# Reading an antibody interface on a CBS domain protein

The target, a CBS domain-containing protein from Streptosporangiales: MRISNVYRPMIFGCQADERLPQVARRMTERNVGALAVLEGEQVTGVITERDLAEAMATCRDPVTVTAAAFASTELRTARLDEDTRDVARRMLEAGVRHMPVDEDGRLVGMVSMRDLLAVETWAS

The starting antibody Fv: VH: QVQLVQSGAEVKKPGSSVKVSCKASGYTFTNHHMNWVRQAPGQGLEYLGIIYTIVGQANYNEKFKGRVTITADKSTSTAYMELSSLRSEDTAVYYCARDTAPVIVDGDGFSVWGQGTMVTVSS VL: DVVMTQSPLSLPVTLGQPASISCRSSQSLVDEYNMKYLYWFQQRPGQSPRRLIYQVSNRASGVPDRFSGSGSGTDFTLKISRVEAEDVGVYYCMQSKYFPITFGQGTKLEIK

The two are predicted to dock like this:
Amino acid sequence: MRISNVYRPMIFGCQADERLPQVARRMTERNVGALAVLEGEQVTGVITERDLAEAMATCRDPVTVTAAAFASTELRTARLDEDTRDVARRMLEAGVRHMPVDEDGRLVGMVSMRDLLAVETWAS
Amino acid sequence: QVQLVQSGAEVKKPGSSVKVSCKASGYTFTNHHMNWVRQAPGQGLEYLGIIYTIVGQANYNEKFKGRVTITADKSTSTAYMELSSLRSEDTAVYYCARDTAPVIVDGDGFSVWGQGTMVTVSS
Amino acid sequence: DVVMTQSPLSLPVTLGQPASISCRSSQSLVDEYNMKYLYWFQQRPGQSPRRLIYQVSNRASGVPDRFSGSGSGTDFTLKISRVEAEDVGVYYCMQSKYFPITFGQGTKLEIK
């Protein structure tokens, strides 16, 4: 199956200079486990619930920490025309549960391991 | 500054076609989709369709299927709407309106509109 | 198509008095991500529409705080706490959850 069949056609994001409490509020509000991190219009990273947990475990004053400080800057993306099994394998190998979807150098959506598992149990 | 500047007013005869342009500036054109909306004199807003600017695909309100064509030129940051087989009831102001980016922080869809293009269809 | 129904369609108001405009959708406009696809626009005479409220209750940049929005998944309200002369125009609700995007019929606000 292709990523275009299972991806979410939007990504929720935050600005790089947003503080972690606001980042957490965005995740809770949108019921998502990851946000794209933007500098202006450019996506520079992804921040996850795991990153927030790490910040809480390691930071002296988390309310002053920005999204940029804890975001992953190594962007691994899926293409719309990739096979879902290949993407799932890459996500497992990289230890990530979320992967942005790219088309022509632009992020156009997100896929999660949960979404890939849903395809395996029923068409959607 | 984000702007959408539309082509000028047009007077057309029934049965002809009109092509309205919408030139974007102040942002990366392919980061946002573009909507088209019209408004007949003294009436409400009516949705025509959208162009997904990065992929160049359009989606049309079924009411106008077969008569409307929406396109985009990435090299000039310009969206176009063409309406064919014009009738007097197509007399309206035609607007472009920028949709939200796929990466949503606070949502900025429909925050920027063109100035409108009056299209008058008269026999 | 999702039907958007505004009430009233004509709203004469005395300066300084409150105004309230209702909008009802035939389908819920809130999704599983708590994204809310209801917008309010103001169109002053001779102008393009202007976004007032996005996602039910958020004021757009530059919109005075006398404007507020509220609502549930199908029933929405725009309120103006104290109407000013510059508020004259037509107000539209819009949904963007379902294609095609649809608008309410418009509410013409006039000063008595």
């Amino acid at each position: 199956m292709r990523i275009s069949n299972v991806y979410r056609p939007m990504i929720f994001g935050c600005q790089a200079d947003e503080r972690l409490p606001q980042v957490a509020r965005r995740m809770t509000e949108r019921n998502v486990g990851a946000l794209a991190v933007l500098e202006g219009e450019q996506v520079t990273g992804v921040i996850t619930e795991r990153d927030l947990a790490e910040a809480m475990a390691t930071c002296r004053d988390p309310v002053t920490v920005t999204a940029a400080a804890f975001a992953s800057t190594e962007l691994r993306t899926a293409r719309l025309d990739e096979d879902t099994r290949d993407v799932a394998r890459r996500m497992l190998e990289a230890g990530v549960r979320h992967m942005p979807v790219d088309e022509d150098g632009r992020l156009v959506g997100m896929v999660s391991m949960r979404d890939l598992l849903a395809v395996e149990t029923w068409a959607s | 500054q984000v702007q959408l500047v539309q082509s000028g007013a047009e007077v057309k005869k029934p049965g002809s076609s009109v092509k309205v342009s919408c030139k974007a500036s102040g942002y990366t054109f392919t980061n946002h989709h573009m909507n088209w909306v019209r408004q007949a004199p003294g009436q409400g807003l009516e949705y025509l369709g959208i162009i997904y600017t990065i992929v160049g695909q359009a989606n049309y309100n079924e009411k106008f299927k077969g008569r409307v064509t929406i396109t985009a030129d990435k090299s000039t940051s310009t969206a176009y709407m063409e309406l064919s087989s014009l009738r007097s009831e197509d007399t309206a102001v035609y607007y472009c309106a920028r949709d939200t980016a796929p990466v949503i922080v606070d949502g900025d869809g429909f925050s920027v509109w063109g100035q409108g293009t009056m299209v008058t269809v008269s026999s | 198509d999702v039907v958007m129904t505004q009430s009233p369609l004509s709203l004469p108001v005395t300066l300084g008095q409150p105004a309230s405009i209702s909008c009802r959708s035939s389908q819920s406009l809130v999704d599983e991500y708590n994204m809310k696809y209801l917008y309010w626009f103001q169109q002053r005479p001779g102008q393009s529409p202007r976004r007032l409220i996005y996602q039910v209750s958020n004021r757009a940049s530059g919109v005075p705080d006398r404007f507020s929005g509220s609502g549930s998944g199908t029933d929405f309200t725009l309120k103006i706490s104290r109407v000013e002369a510059e508020d004259v125009g037509v107000y539209y609700c819009m949904q963007s959850k379902y294609f095609p995007i649809t608008f309410g019929q418009g509410t013409k606000l006039e000063i008595k």

HC and LC mark the antibody's heavy and light chains, and numbering is sequential along each chain. All structures and binding changes here come from computation, not from experiment.

At the start, CDR-H3 runs along a target strand, pairing backbone to backbone with target I11 and G13. CDR-H1 and CDR-H2 reach target E41, E103 and R106, while the light chain meets target R8, F12 and R30.

## CDR-H1

Step 1. What does HC H32→Y do in this loop?

Prediction: The modelled interaction gets stronger. Histidine has no stable partner, and tyrosine only grazes target E41. New contacts appear elsewhere: HC N31 hydrogen-bonds to target E41, HC V55 meets target L80, and LC E32 forms a salt bridge with target R8. The benefit may therefore be indirect. The substitution is kept.

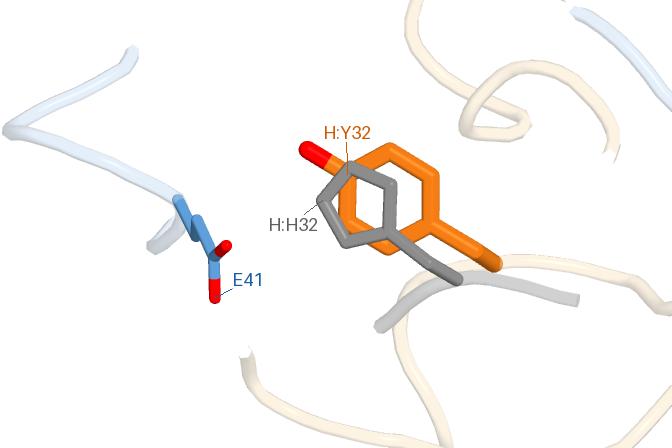
HC H32→Y beside target E41, with the old side chain gray, the new one orange and target residues blue. These views use one predicted model apiece and draw its polar contacts as dashes; only those that persist from model to model count as bonds in the text.

Step 2. And the same exchange next door, HC H33→Y?

Prediction: It is computed to be favorable. Histidine only brushes target P9, whereas tyrosine rests against it and hydrogen-bonds to the backbone of target P9 and V108, probably thanks to its longer reach. HC T30, Y52 and V103 also gain contacts. This tyrosine is carried forward too.

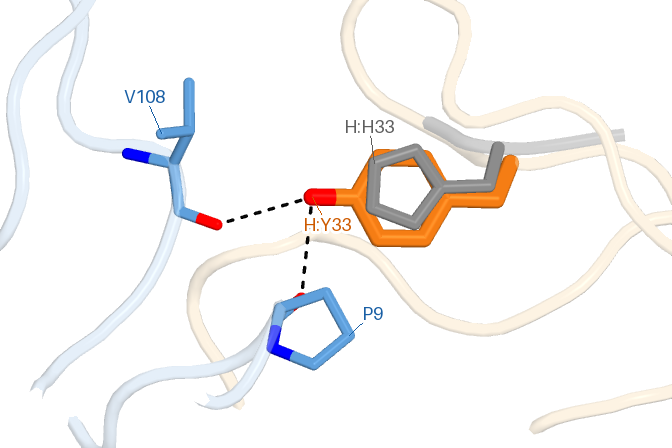
HC H33→Y with target P9 and V108.

Step 3. How does HC Y33→V compare?

Prediction: The modelled interaction gets much weaker, so tyrosine stays. No reliable pose emerges to inspect, but valine has neither ring nor hydroxyl and presumably cannot span the gap to target P9 and V108.

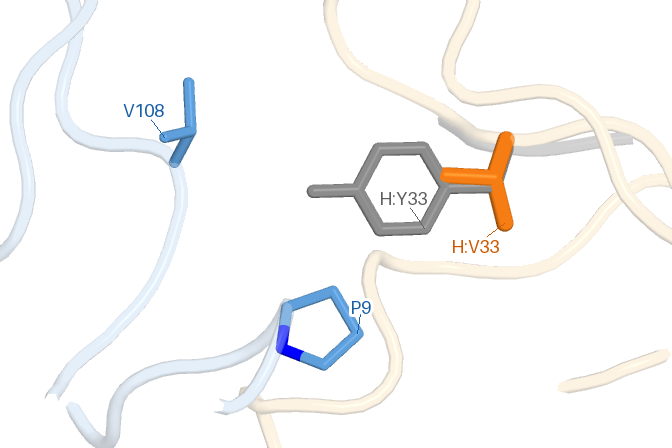
HC Y33→V overlaid on the earlier pose, with target P9 and V108.

## Charged contacts and CDR-H1

Step 4. What follows from LC E32→W with LC M35→E, both in CDR-L1?

Prediction: The pair is computed to be strongly unfavorable and is dropped. In the best design so far, LC E32 forms a salt bridge with target R8, despite lying near the like-charged target D115, and LC M35 leans on target F12. The variant cannot be placed with confidence. Losing the bridge could hurt, as could setting a charge against a phenyl ring.

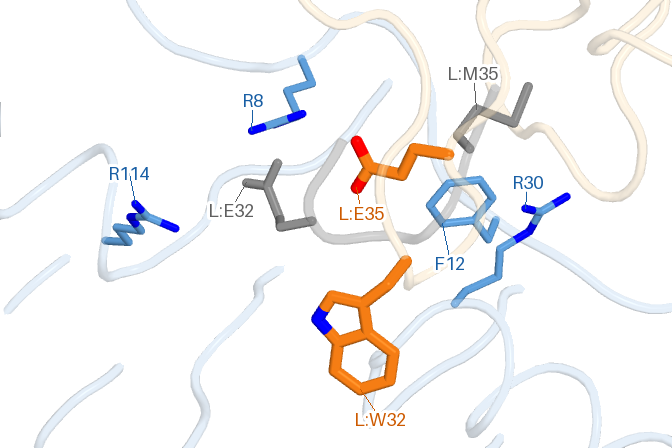
LC E32→W and M35→E overlaid on the earlier pose, with target R8, F12, R30 and R114.

Step 5. What about HC T30→I in CDR-H1 with HC D106→L in CDR-H3?

Prediction: Modelled binding is far weaker, with no dependable pose, and neither substitution is kept. HC T30 hydrogen-bonds to target R106, and HC D106 pairs with target R26. Hydrocarbon side chains cannot offer these arginines a polar partner, a likely cost, though the share of each substitution is unknown.

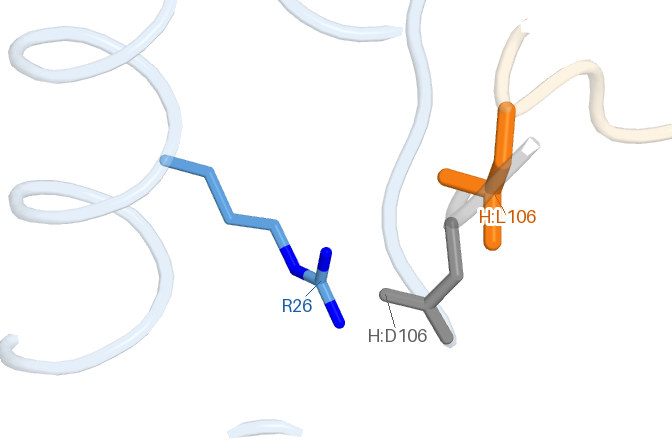
HC D106→L overlaid on the earlier pose, with target R26.

Step 6. Back in CDR-H1, what does HC Y33→F change?

Prediction: The modelled interaction gets weaker, and tyrosine remains. Phenylalanine makes neither hydrogen bond to the target backbone and hardly reaches target P9, while HC V103 loses target A36. Since only the hydroxyl is removed, that group appears to hold the ring in place.

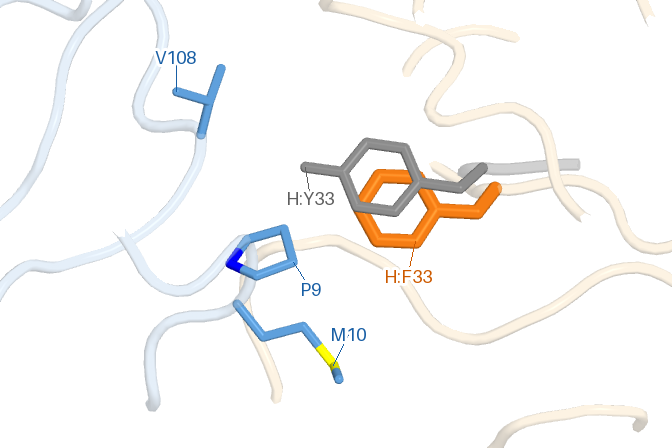
HC Y33→F with target P9, M10 and V108.

## Position 33 on each chain

Step 7. In CDR-L1, how does LC Y33→K fare?

Prediction: It is computed to be highly unfavorable and is set aside. The tyrosine nestles among target R8, F12, R30, V32, H98 and M110, and hydrogen-bonds to that histidine. Lysine yields no trustworthy pose. A flexible positive side chain plausibly suits neither the hydrophobic residues nor the arginines.

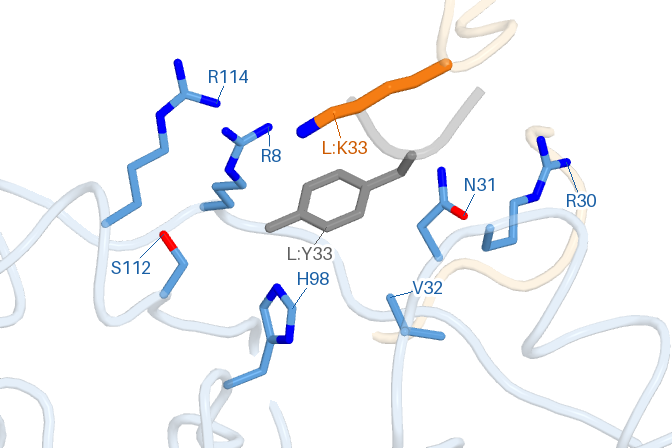
LC Y33→K overlaid on the earlier pose, with target residues including R8, R30, V32 and H98.

Step 8. What happens with LC Y33→H?

Prediction: The interaction weakens in the model, so tyrosine is retained. Histidine still touches target F12 and R30 and hydrogen-bonds to the latter's backbone, but gives up target R8, V32, H98 and M110. The smaller ring seems to fill only part of the pocket.

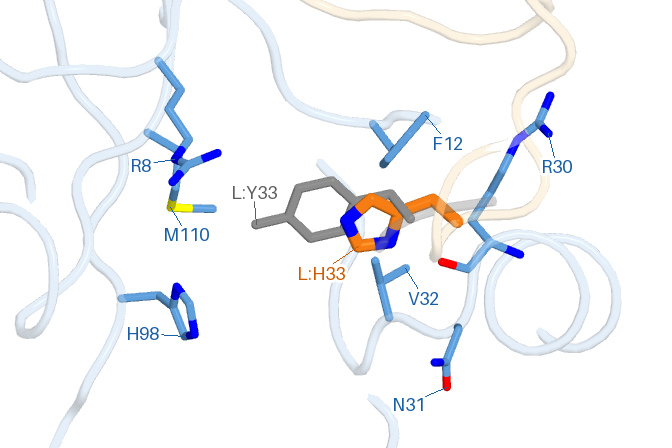
LC Y33→H with target residues including F12, R30, H98 and M110.

Step 9. On the heavy chain, what comes of HC Y33→H in CDR-H1 with HC I54→V in CDR-H2?

Prediction: Together they are computed to be very unfavorable, and both are discarded. Histidine loses the hold on target P9 and V108. Valine keeps target V108 but trades target R106 for E103. Step 2 suggests that the histidine explains some of the loss; the valine is never tested alone.

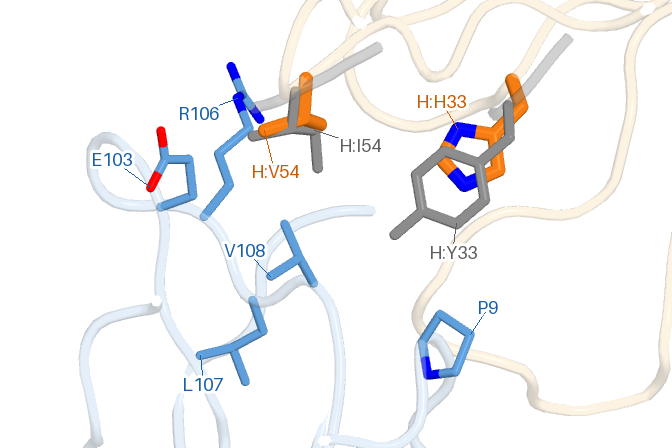
HC Y33→H and I54→V with target P9, E103, R106, L107 and V108.

Step 10. Returning to CDR-L1, where does LC Y33→L lead?

Prediction: To a much weaker modelled interaction, so it is not adopted. The pose is uncertain, but hydrophobicity alone seems unable to replace a flat ring among target R8, F12 and H98.

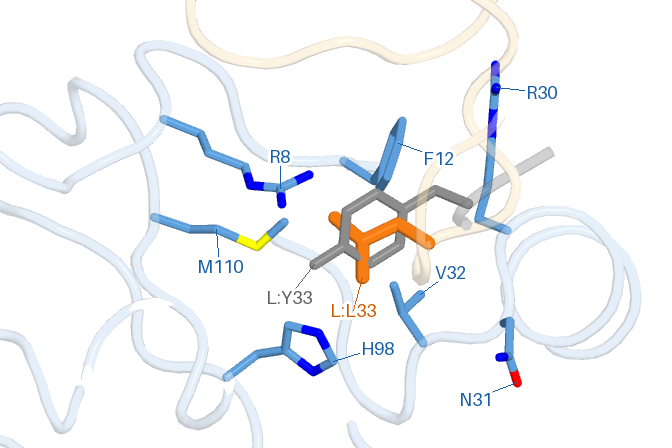
LC Y33→L with target residues including R8, F12, V32 and H98.

Step 11. And LC Y33→W?

Prediction: This is computed to be strongly unfavorable, again without a reliable pose, and tyrosine stays. Tryptophan may be too bulky for the pocket. Taken with lysine, histidine and leucine, it suggests a preference for tyrosine's particular size and shape.

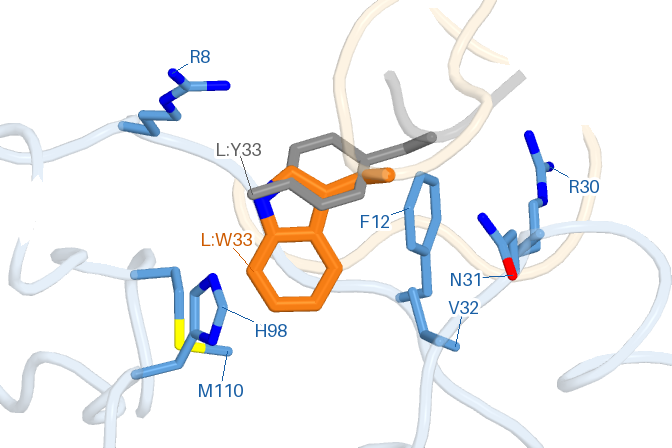
LC Y33→W with target residues including R8, F12, H98 and M110.

## CDR-H3 and the surrounding loops

Step 12. What do HC T100→R and HC P102→L do in CDR-H3?

Prediction: The modelled interaction gets stronger, and both join the best design so far. Threonine has no lasting contact, whereas arginine lies against target M10. Leucine keeps proline's backbone hydrogen bond to target I11 and its contact with target V108, and adds packing against target M10 and I11.

Fuller coverage of this hydrophobic patch apparently outweighs the losses: HC T30's backbone bond to target R106, HC Y33's bond to target V108, and LC Y33's contact with target R30. Neither substitution can take the credit alone.

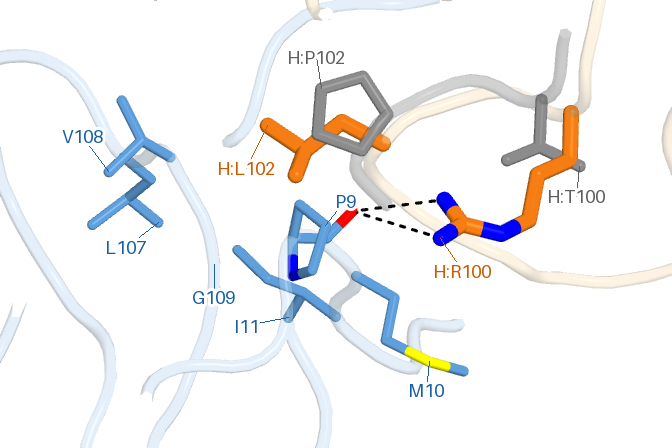
HC T100→R and P102→L with target residues including M10, I11 and V108.

Step 13. How about HC T28→Y in CDR-H1 with LC Q55→E in CDR-L2?

Prediction: Computed binding is essentially unchanged, and the pair is not kept. Threonine's hydrogen bond to target E41 gives way to packing and a backbone bond, while the LC Q55 hydrogen bond to target R30 becomes a salt bridge. These may be even trades, or opposing effects may cancel.

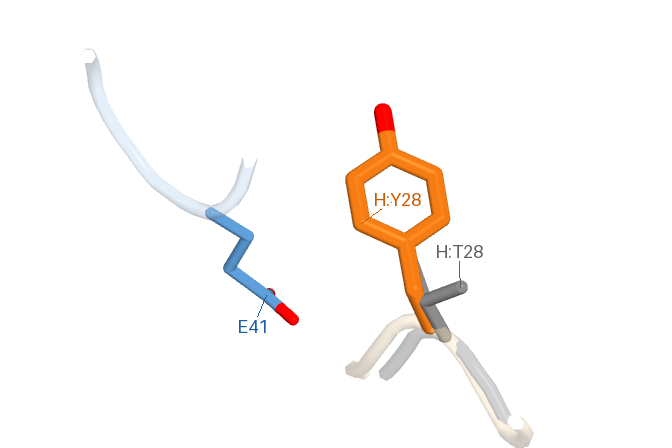
HC T28→Y with target E41.

Step 14. What does HC A58→T do in CDR-H2?

Prediction: It is computed to be about neutral, so alanine stays. Neither residue makes steady contact with the target, which probably explains the indifference.

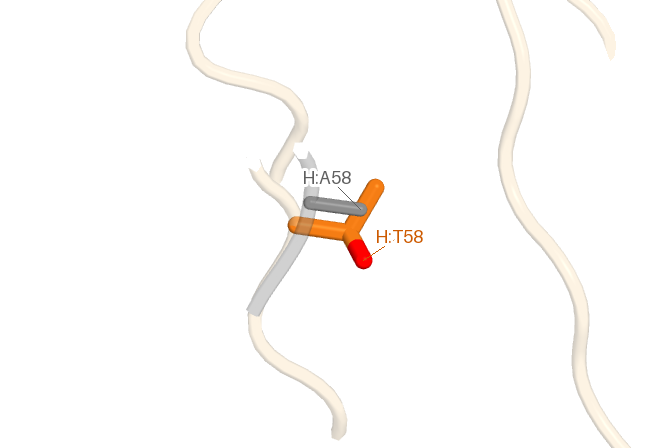
HC A58→T, with no target residue near enough to draw.

## The whole interface

The best design overall carries HC H32→Y, H33→Y, T100→R and P102→L. Its modelled interaction is much stronger than that of the starting design, though confidence in the predicted interface is only moderate.

Its sequence: VH: QVQLVQSGAEVKKPGSSVKVSCKASGYTFTNYYMNWVRQAPGQGLEYLGIIYTIVGQANYNEKFKGRVTITADKSTSTAYMELSSLRSEDTAVYYCARDRALVIVDGDGFSVWGQGTMVTVSS VL: DVVMTQSPLSLPVTLGQPASISCRSSQSLVDEYNMKYLYWFQQRPGQSPRRLIYQVSNRASGVPDRFSGSGSGTDFTLKISRVEAEDVGVYYCMQSKYFPITFGQGTKLEIK

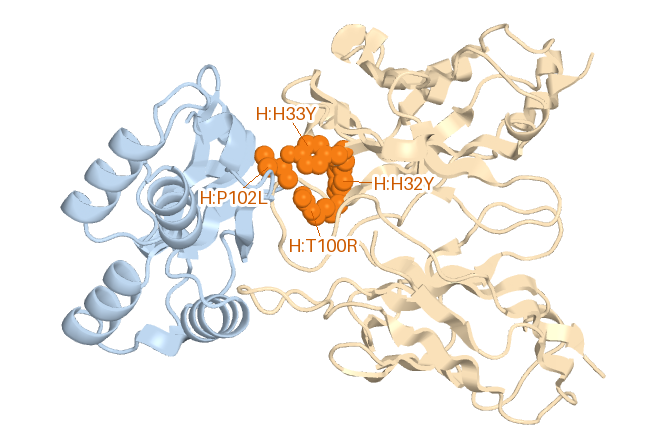
The final complex, with the target pale blue, the binder pale orange and the changed side chains as orange spheres.

What, then, does this target want? The predictions favor a CDR-H3 that pairs with the backbone of target I11 and G13 and covers the patch around target M10, here with HC R100 and L102 together, alongside HC I104. They favor tyrosine at HC 32, perhaps indirectly; at HC 33, where it reaches the backbone of target P9; and at LC 33, where it fits among target R8, F12 and H98.

They also favor keeping polar partners for the target's arginines, including the acidic LC E32 and HC D106, although that evidence comes only from paired substitutions. The changes to avoid, on these predictions, are replacing either tyrosine at position 33 and trading those polar partners for hydrophobic side chains.